The binder covered a patch of strands and adjoining loops, part charged and part hydrophobic, on a phage head-tail joining protein from Sphingomonas.

Target sequence: MTVSAGELRHRIDIVRSAKTPTGRGGFTETVATIAGNVAAKVEGLTGTEAVKEKVLRGVRVYRLTIRWRPGILTSDRISYSGDPEPLNIRSAVDLDGRRRWLVIHADTEA

The binder was an antibody Fv, numbered here sequentially along each chain: VH: QVQLVQSGAEVKKPGSSVKVSCKVSGGSFSKDPINWVRQAPGQGLEWMGRILLIFGVINYAQKFQGRVTITADESTSTAYMELSSLRSEDTAVYYCARRDEGASMSIWGQGTMVTVSS VL: DIQMTQSPSSLSASVGDRVTITCQASQDIDIDLNWYQHKPGKAPNLLISDASSLYTGVPSRFSGSGSGTHFTFTISSLQPEDIATYYCQHEAYGESITFGQGTKLEIK

Co-folded model of the target and the binder:
Amino acid sequence: MTVSAGELRHRIDIVRSAKTPTGRGGFTETVATIAGNVAAKVEGLTGTEAVKEKVLRGVRVYRLTIRWRPGILTSDRISYSGDPEPLNIRSAVDLDGRRRWLVIHADTEA
Amino acid sequence: QVQLVQSGAEVKKPGSSVKVSCKVSGGSFSKDPINWVRQAPGQGLEWMGRILLIFGVINYAQKFQGRVTITADESTSTAYMELSSLRSEDTAVYYCARRDEGASMSIWGQGTMVTVSS
Amino acid sequence: DIQMTQSPSSLSASVGDRVTITCQASQDIDIDLNWYQHKPGKAPNLLISDASSLYTGVPSRFSGSGSGTHFTFTISSLQPEDIATYYCQHEAYGESITFGQGTKLEIK
């Protein structure tokens, strides 16, 4: 798969939740932006057997391509303007092992 | 077409506060962050802060930390910026701005003139 | 904080001239730099994103180049409607947005 910079036509924000103990047996959740205004290629997926099953349950599935960067966790979430719901990251993979492109699979399933 | 419509001009006294509204119409309220930018007469553009609505994450410019509060009301599709302890130097046009698909800050409100005078 | 310094602060040129404005970042920002046009009484307009990508509907006489710490914005043939103040802008990832101080462009 080949990616060019001109294909990164969308902007996304990547956020991380952390739970902080309250000292009373509970937790306070905080959310921080890990990466903001990230240029991305965003593709809705409908074609594979695994994707079809999620689509039948009403889950929207995306492949997002960004410039390679370290530090993205599968527990992170994405804000994408084309979908009002958070996208939950399922994988983030260096496309060709050359640290140029990061390919992220994410969906609306909690 | 997404539009940002801001509240009208205000005249304020030093030491008071101003709250500027920014209503999002023609699109989803929560899709993208909303930024606040101002320009004082004879000065350049100054970023004040940003709210990422879907997660409620807020960032403030260091210069305004402690005096600026950014909030949002999803039921009315309106973001707010409140600047407290106003000084004459806070006389400026205040803008809200939002990125479009594939661009940084490409959608801007019309601006709100705030005049601080005794 | 990353600081953005534009040169020159003001500029006068004739219709048809080639105009060049530069922006210097205090540290390496790769290509994460945008250019805006701002006319009095109007909201700012985005012209160029990511150092060189022309925003939709922007005339082709506008261009940008550069990476790292040194960036150039060019108007190839100045038109009367290009009278404005021009700003470079950088967004620190998940933190802050910084504008250059602006370059005021006038027609001789």

All structures and binding outcomes described here came from computation, and none was measured. Each variant was built on, and compared with, the best design so far, called the reference.

Heavy-chain R99K + light-chain Y93G was predicted to destabilize the complex severely. The arginine had formed a salt bridge with target D13 and hydrogen bonds to target N37 and the R11 backbone, while the tyrosine lay against target A35, G36 and V38. The variant could not be placed reliably, and neither mutation could be blamed alone.

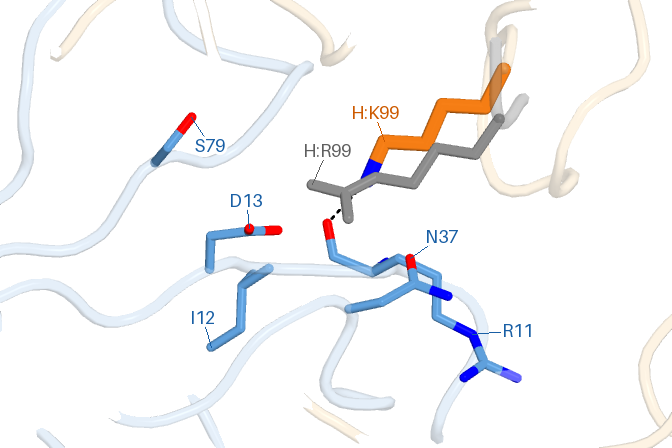
Heavy-chain R99K near target R11, D13 and N37, with the old side chain gray, the new one orange and target residues blue. Only one of the repeated predictions is pictured each time, with dashes for its possible hydrogen bonds; the text counts only contacts that most of the models share.

Light-chain E91N left predicted stability about the same. Asparagine preserved the glutamate's hydrogen bond and packing with target N37. New contacts elsewhere, to target T33 and R67, brought no clear benefit, and the starting design remained the reference.

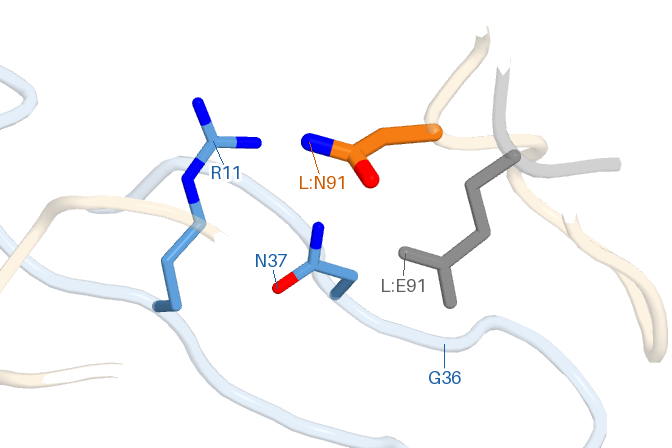
Light-chain E91N beside target R11, G36 and N37.

A large destabilization was predicted for heavy-chain F55R+R99S. The phenylalanine had covered target V15, R77, I78, S79 and P86. No dependable binding mode emerged, but arginine there might repel target R77, and serine could hardly replace the salt bridge to target D13.

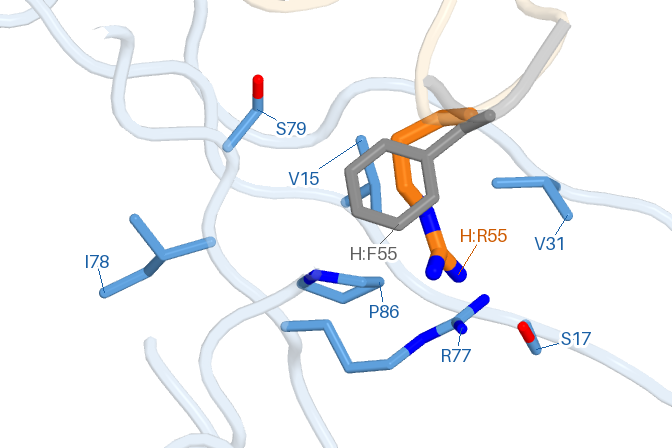
Heavy-chain F55R, overlaid on the reference pose, near target V15, R77 and P86.

Heavy-chain K31R+N59D was predicted to stabilize the complex and became the reference. Where lysine had only rested against target S81, R31 hydrogen-bonded to target S79 and S81 and reached D83 and P84. D59 gained a hydrogen bond to target T33, whereas asparagine had made no lasting contact. Either mutation could account for the gain.

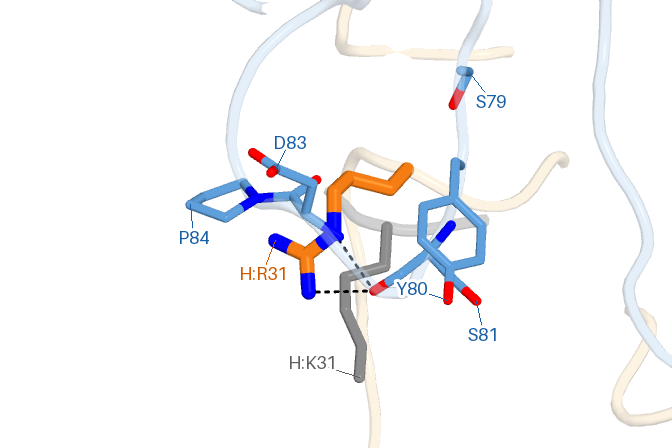
Heavy-chain K31R beside target S79, S81, D83 and P84.

Heavy-chain P33K was predicted to destabilize the complex greatly. Lysine kept the proline's contact with target D13 and added a salt bridge, but heavy-chain G102 lost its backbone hydrogen bond to target R11. The compact, rigid proline may have mattered more than an extra charge pair.

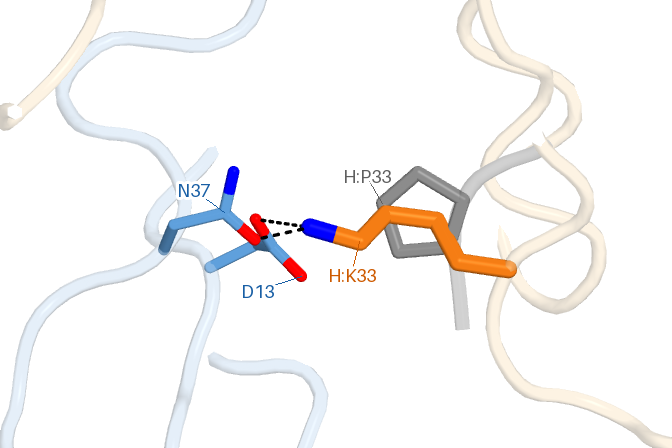
Heavy-chain P33K near target D13 and N37.

With heavy-chain R99H, predicted stability fell sharply. Histidine still touched target R11 but lost the bonds to D13 and N37. Heavy-chain R50 took over those partners, while light-chain E91 lost its hydrogen bond to target N37. This single mutation suggested that the site needed arginine's reach and charge.

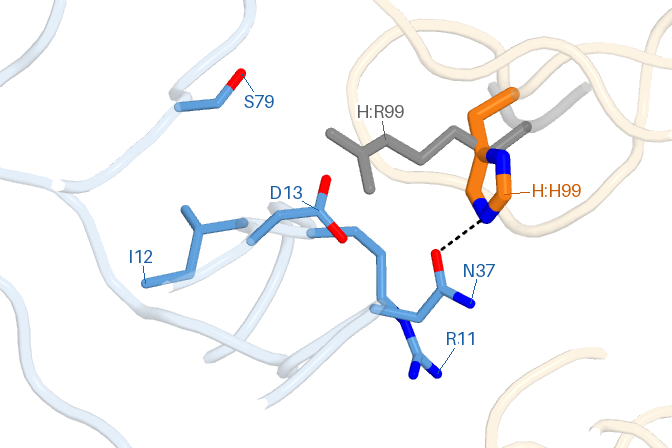
Heavy-chain R99H among target R11, D13 and N37.

Light-chain E91N, tried on the updated reference, made little predicted difference. This time asparagine only grazed target R11 and N37, so the glutamate's hydrogen bond to N37 seemed dispensable in this setting.

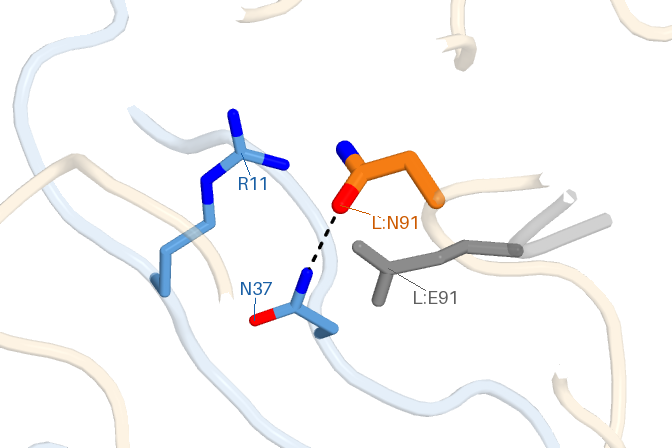
Light-chain E91N next to target R11 and N37.

Heavy-chain F55I+A103L was predicted to stabilize the complex, and both mutations were carried forward. Isoleucine kept the phenylalanine's contacts except target I78, while leucine, like alanine, hardly reached target R11 and N37. Heavy-chain V57 gained contact with target V15 and heavy-chain D59 engaged target T33 more fully, although heavy-chain R99 lost its bond to target N37. The smaller I55 perhaps let its loop settle closer, but neither mutation was tested alone.

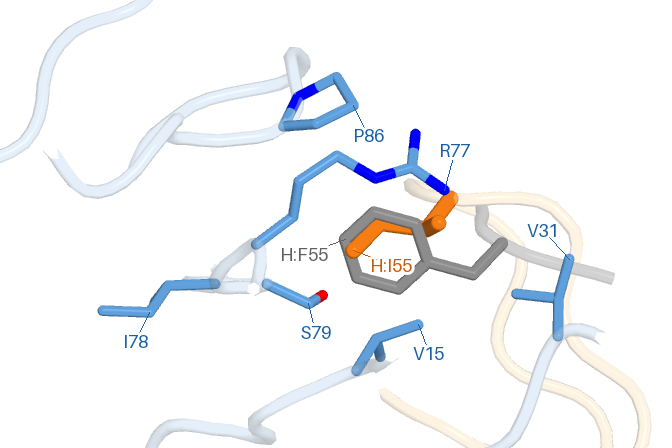
Heavy-chain F55I against target V15, R77, S79 and P86.

Heavy-chain G102Y was predicted to be roughly neutral and was not kept. Tyrosine retained the backbone hydrogen bond to target R11 and added packing against R9 and H10, a reminder that more contact need not mean a better design.

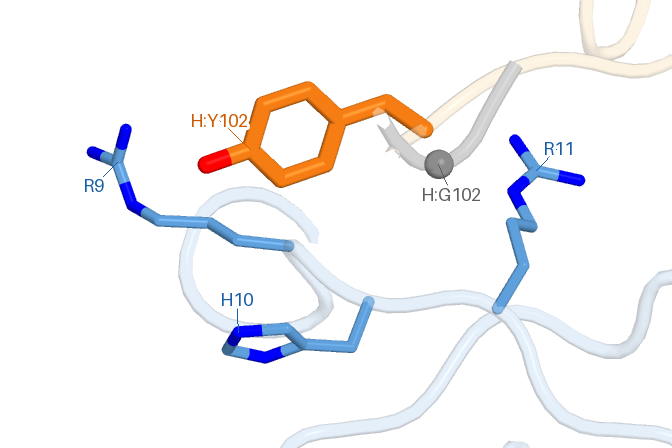
Heavy-chain G102Y beside target R9, H10 and R11.

The combination heavy-chain G102Y + light-chain E91N was predicted to destabilize the complex. Tyrosine made the same contacts as before, but asparagine gave up the glutamate's packing against target G36. Light-chain I31 and A92 also let go of target R67 and R69, respectively, pointing to a cost on the light-chain side.

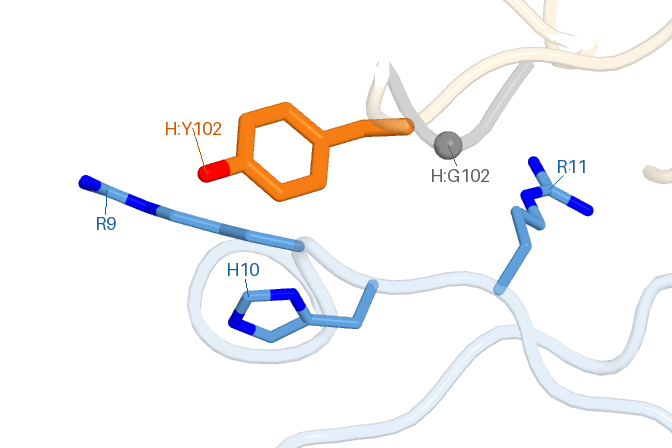
Heavy-chain G102Y in the paired variant, with target R9, H10 and R11.

Light-chain E91N alone, on this same reference, also lowered predicted stability. It removed a negative charge near target D13, and heavy-chain R99 regained its bond to target N37. However, the glutamate's packing against target G36 and N37 gave way to a backbone hydrogen bond with N37. Having been neutral earlier, the mutation apparently depended on its surroundings.

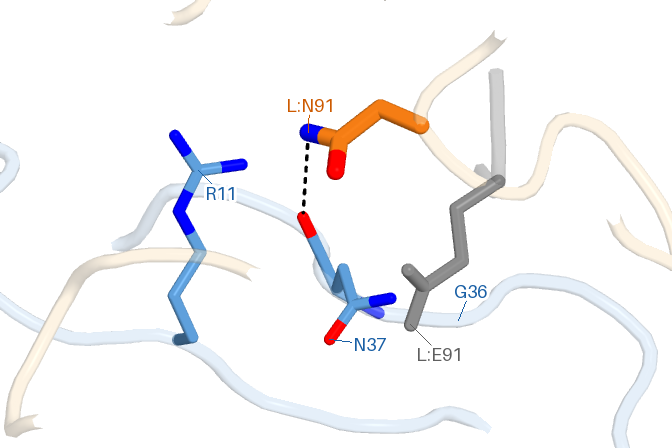
Light-chain E91N with target R11, G36 and N37.

Light-chain E95Q was predicted to stabilize the complex and joined the reference. Glutamate had leaned on target A32, whereas glutamine merely brushed A32, T33 and I34. The gains appeared nearby, where light-chain E91 and G94 formed backbone-to-backbone hydrogen bonds with target G36 and I34, respectively. Removing the charge may have let the loop align with that strand.

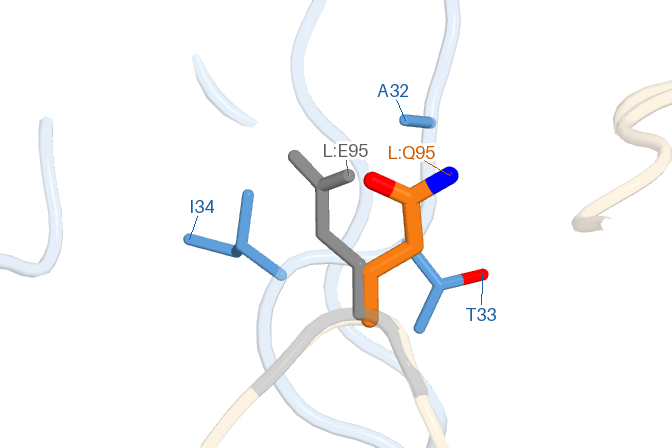
Light-chain E95Q near target A32, T33 and I34.

For heavy-chain L103V + light-chain G94F, the prediction was a less stable complex. Valine lost the leucine's already faint contact, and phenylalanine only skimmed target G36, forfeiting the glycine's backbone bond to I34. Heavy-chain contacts around target D13, T33 and N37 also shifted. Glycine may have allowed a backbone shape difficult for phenylalanine, though its role was not isolated.

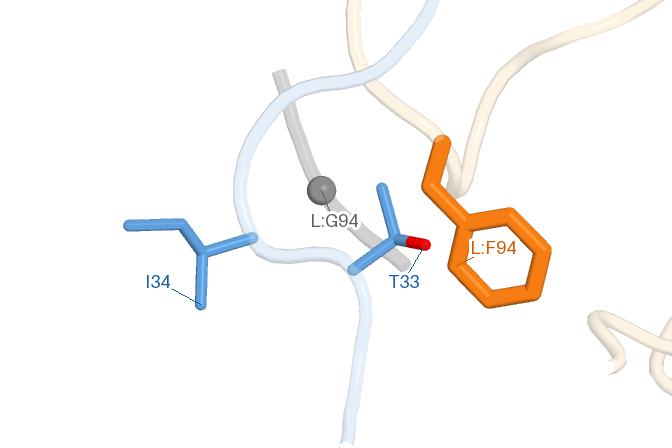
Light-chain G94F beside target T33 and I34.

Heavy-chain R50N + light-chain A92V was predicted to be strongly destabilizing. Arginine had rested on target T33, and the alanine's backbone had bonded to target G36 and R69. A branched valine might crowd that close approach, but without a trustworthy structure the cause stayed uncertain.

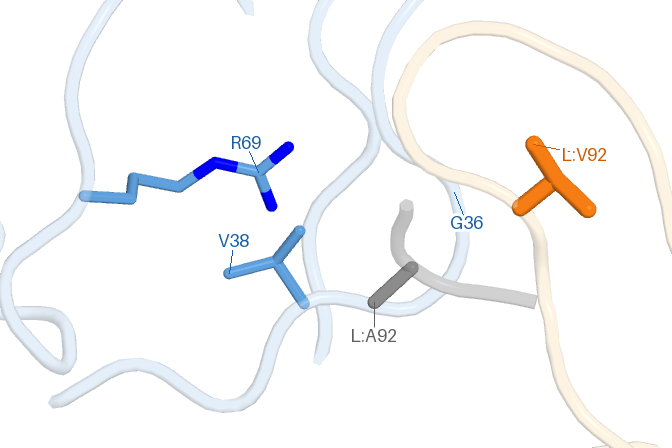
Light-chain A92V, overlaid on the reference pose, near target G36, V38 and R69.

Heavy-chain V57I was predicted to destabilize the complex. Isoleucine touched target V15, V31 and A32 just as valine had, so local contacts did not explain the result. Farther away, heavy-chain S104 lost its hydrogen bond to target N37, and light-chain E91 its backbone bond to target G36, suggesting that added bulk shifted the fit.

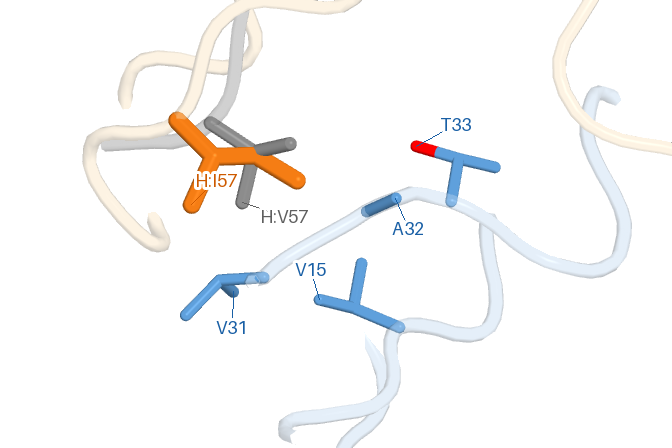
Heavy-chain V57I against target V15, V31 and A32.

Heavy-chain I58F+R99E brought a steep drop in predicted stability. Isoleucine had scarcely met target V31, while arginine had held target R11, D13 and N37. The variant found no convincing placement. Repulsion between glutamate and target D13 was a plausible cause, although the phenylalanine may have contributed.

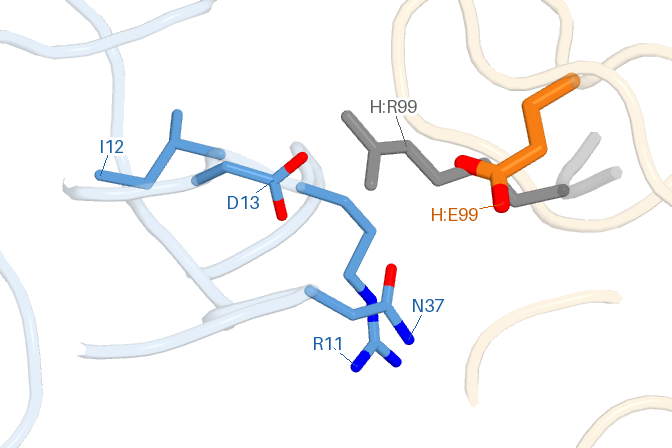
Heavy-chain R99E near target R11, D13 and N37.

Heavy-chain R50K+V57Y was predicted to destabilize the complex. Lysine made only glancing contact where arginine had pressed against target T33. Tyrosine gained a hydrogen bond to the target V31 backbone but lost V15. Heavy-chain D59 released the target T33 backbone, and light-chain E91 lost its bonds to target G36 and N37 while approaching the like-charged D13. Either mutation may have disturbed the fit along this strand.

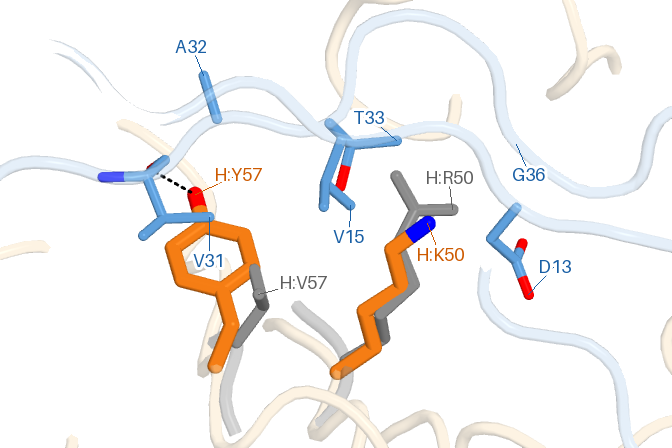
Heavy-chain R50K+V57Y with target D13, V15, V31 and T33.

The best design overall carried heavy-chain K31R+F55I+N59D+A103L and light-chain E95Q. It was predicted to form a far more stable complex than the starting design, with a confidently modelled interface.

Final sequence: VH: QVQLVQSGAEVKKPGSSVKVSCKVSGGSFSRDPINWVRQAPGQGLEWMGRILLIIGVIDYAQKFQGRVTITADESTSTAYMELSSLRSEDTAVYYCARRDEGLSMSIWGQGTMVTVSS VL: DIQMTQSPSSLSASVGDRVTITCQASQDIDIDLNWYQHKPGKAPNLLISDASSLYTGVPSRFSGSGSGTHFTFTISSLQPEDIATYYCQHEAYGQSITFGQGTKLEIK

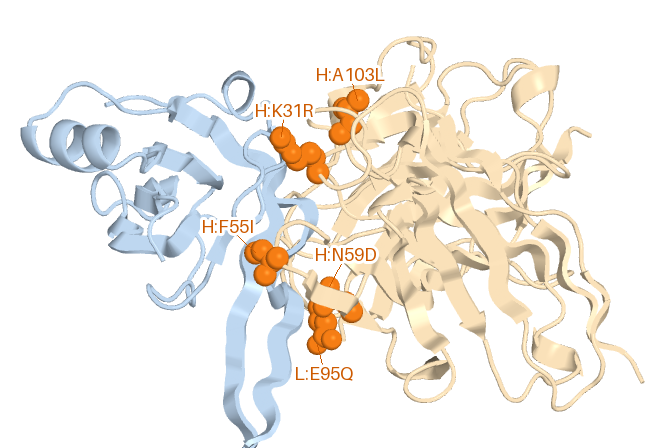
The whole final complex, with the target pale blue, the binder pale orange and side chains that differ from the start as orange spheres.

Against this target, the predictions favored arginine at heavy-chain 99, reaching target R11, D13 and N37. Every variant that replaced it fared far worse. They also favored moderately sized hydrophobic side chains, heavy-chain I55 and V57, over the patch around target V15, V31 and P86. At the edges, heavy-chain R31 and D59, favored as a pair, supplied hydrogen bonds to target S81 and T33, while the acidic light-chain D30 and D50 met target R67 and R11.

Along target I34 to N37, the predictions favored close backbone pairing, with glutamate at light-chain 91, small residues at 92 and 94, and neutral glutamine at 95. They disfavored enlarging heavy-chain V57 or replacing heavy-chain P33 with lysine. Bulk at light-chain 92 or 94 and replacement of heavy-chain R50 also looked best avoided, although that evidence came only from paired mutations.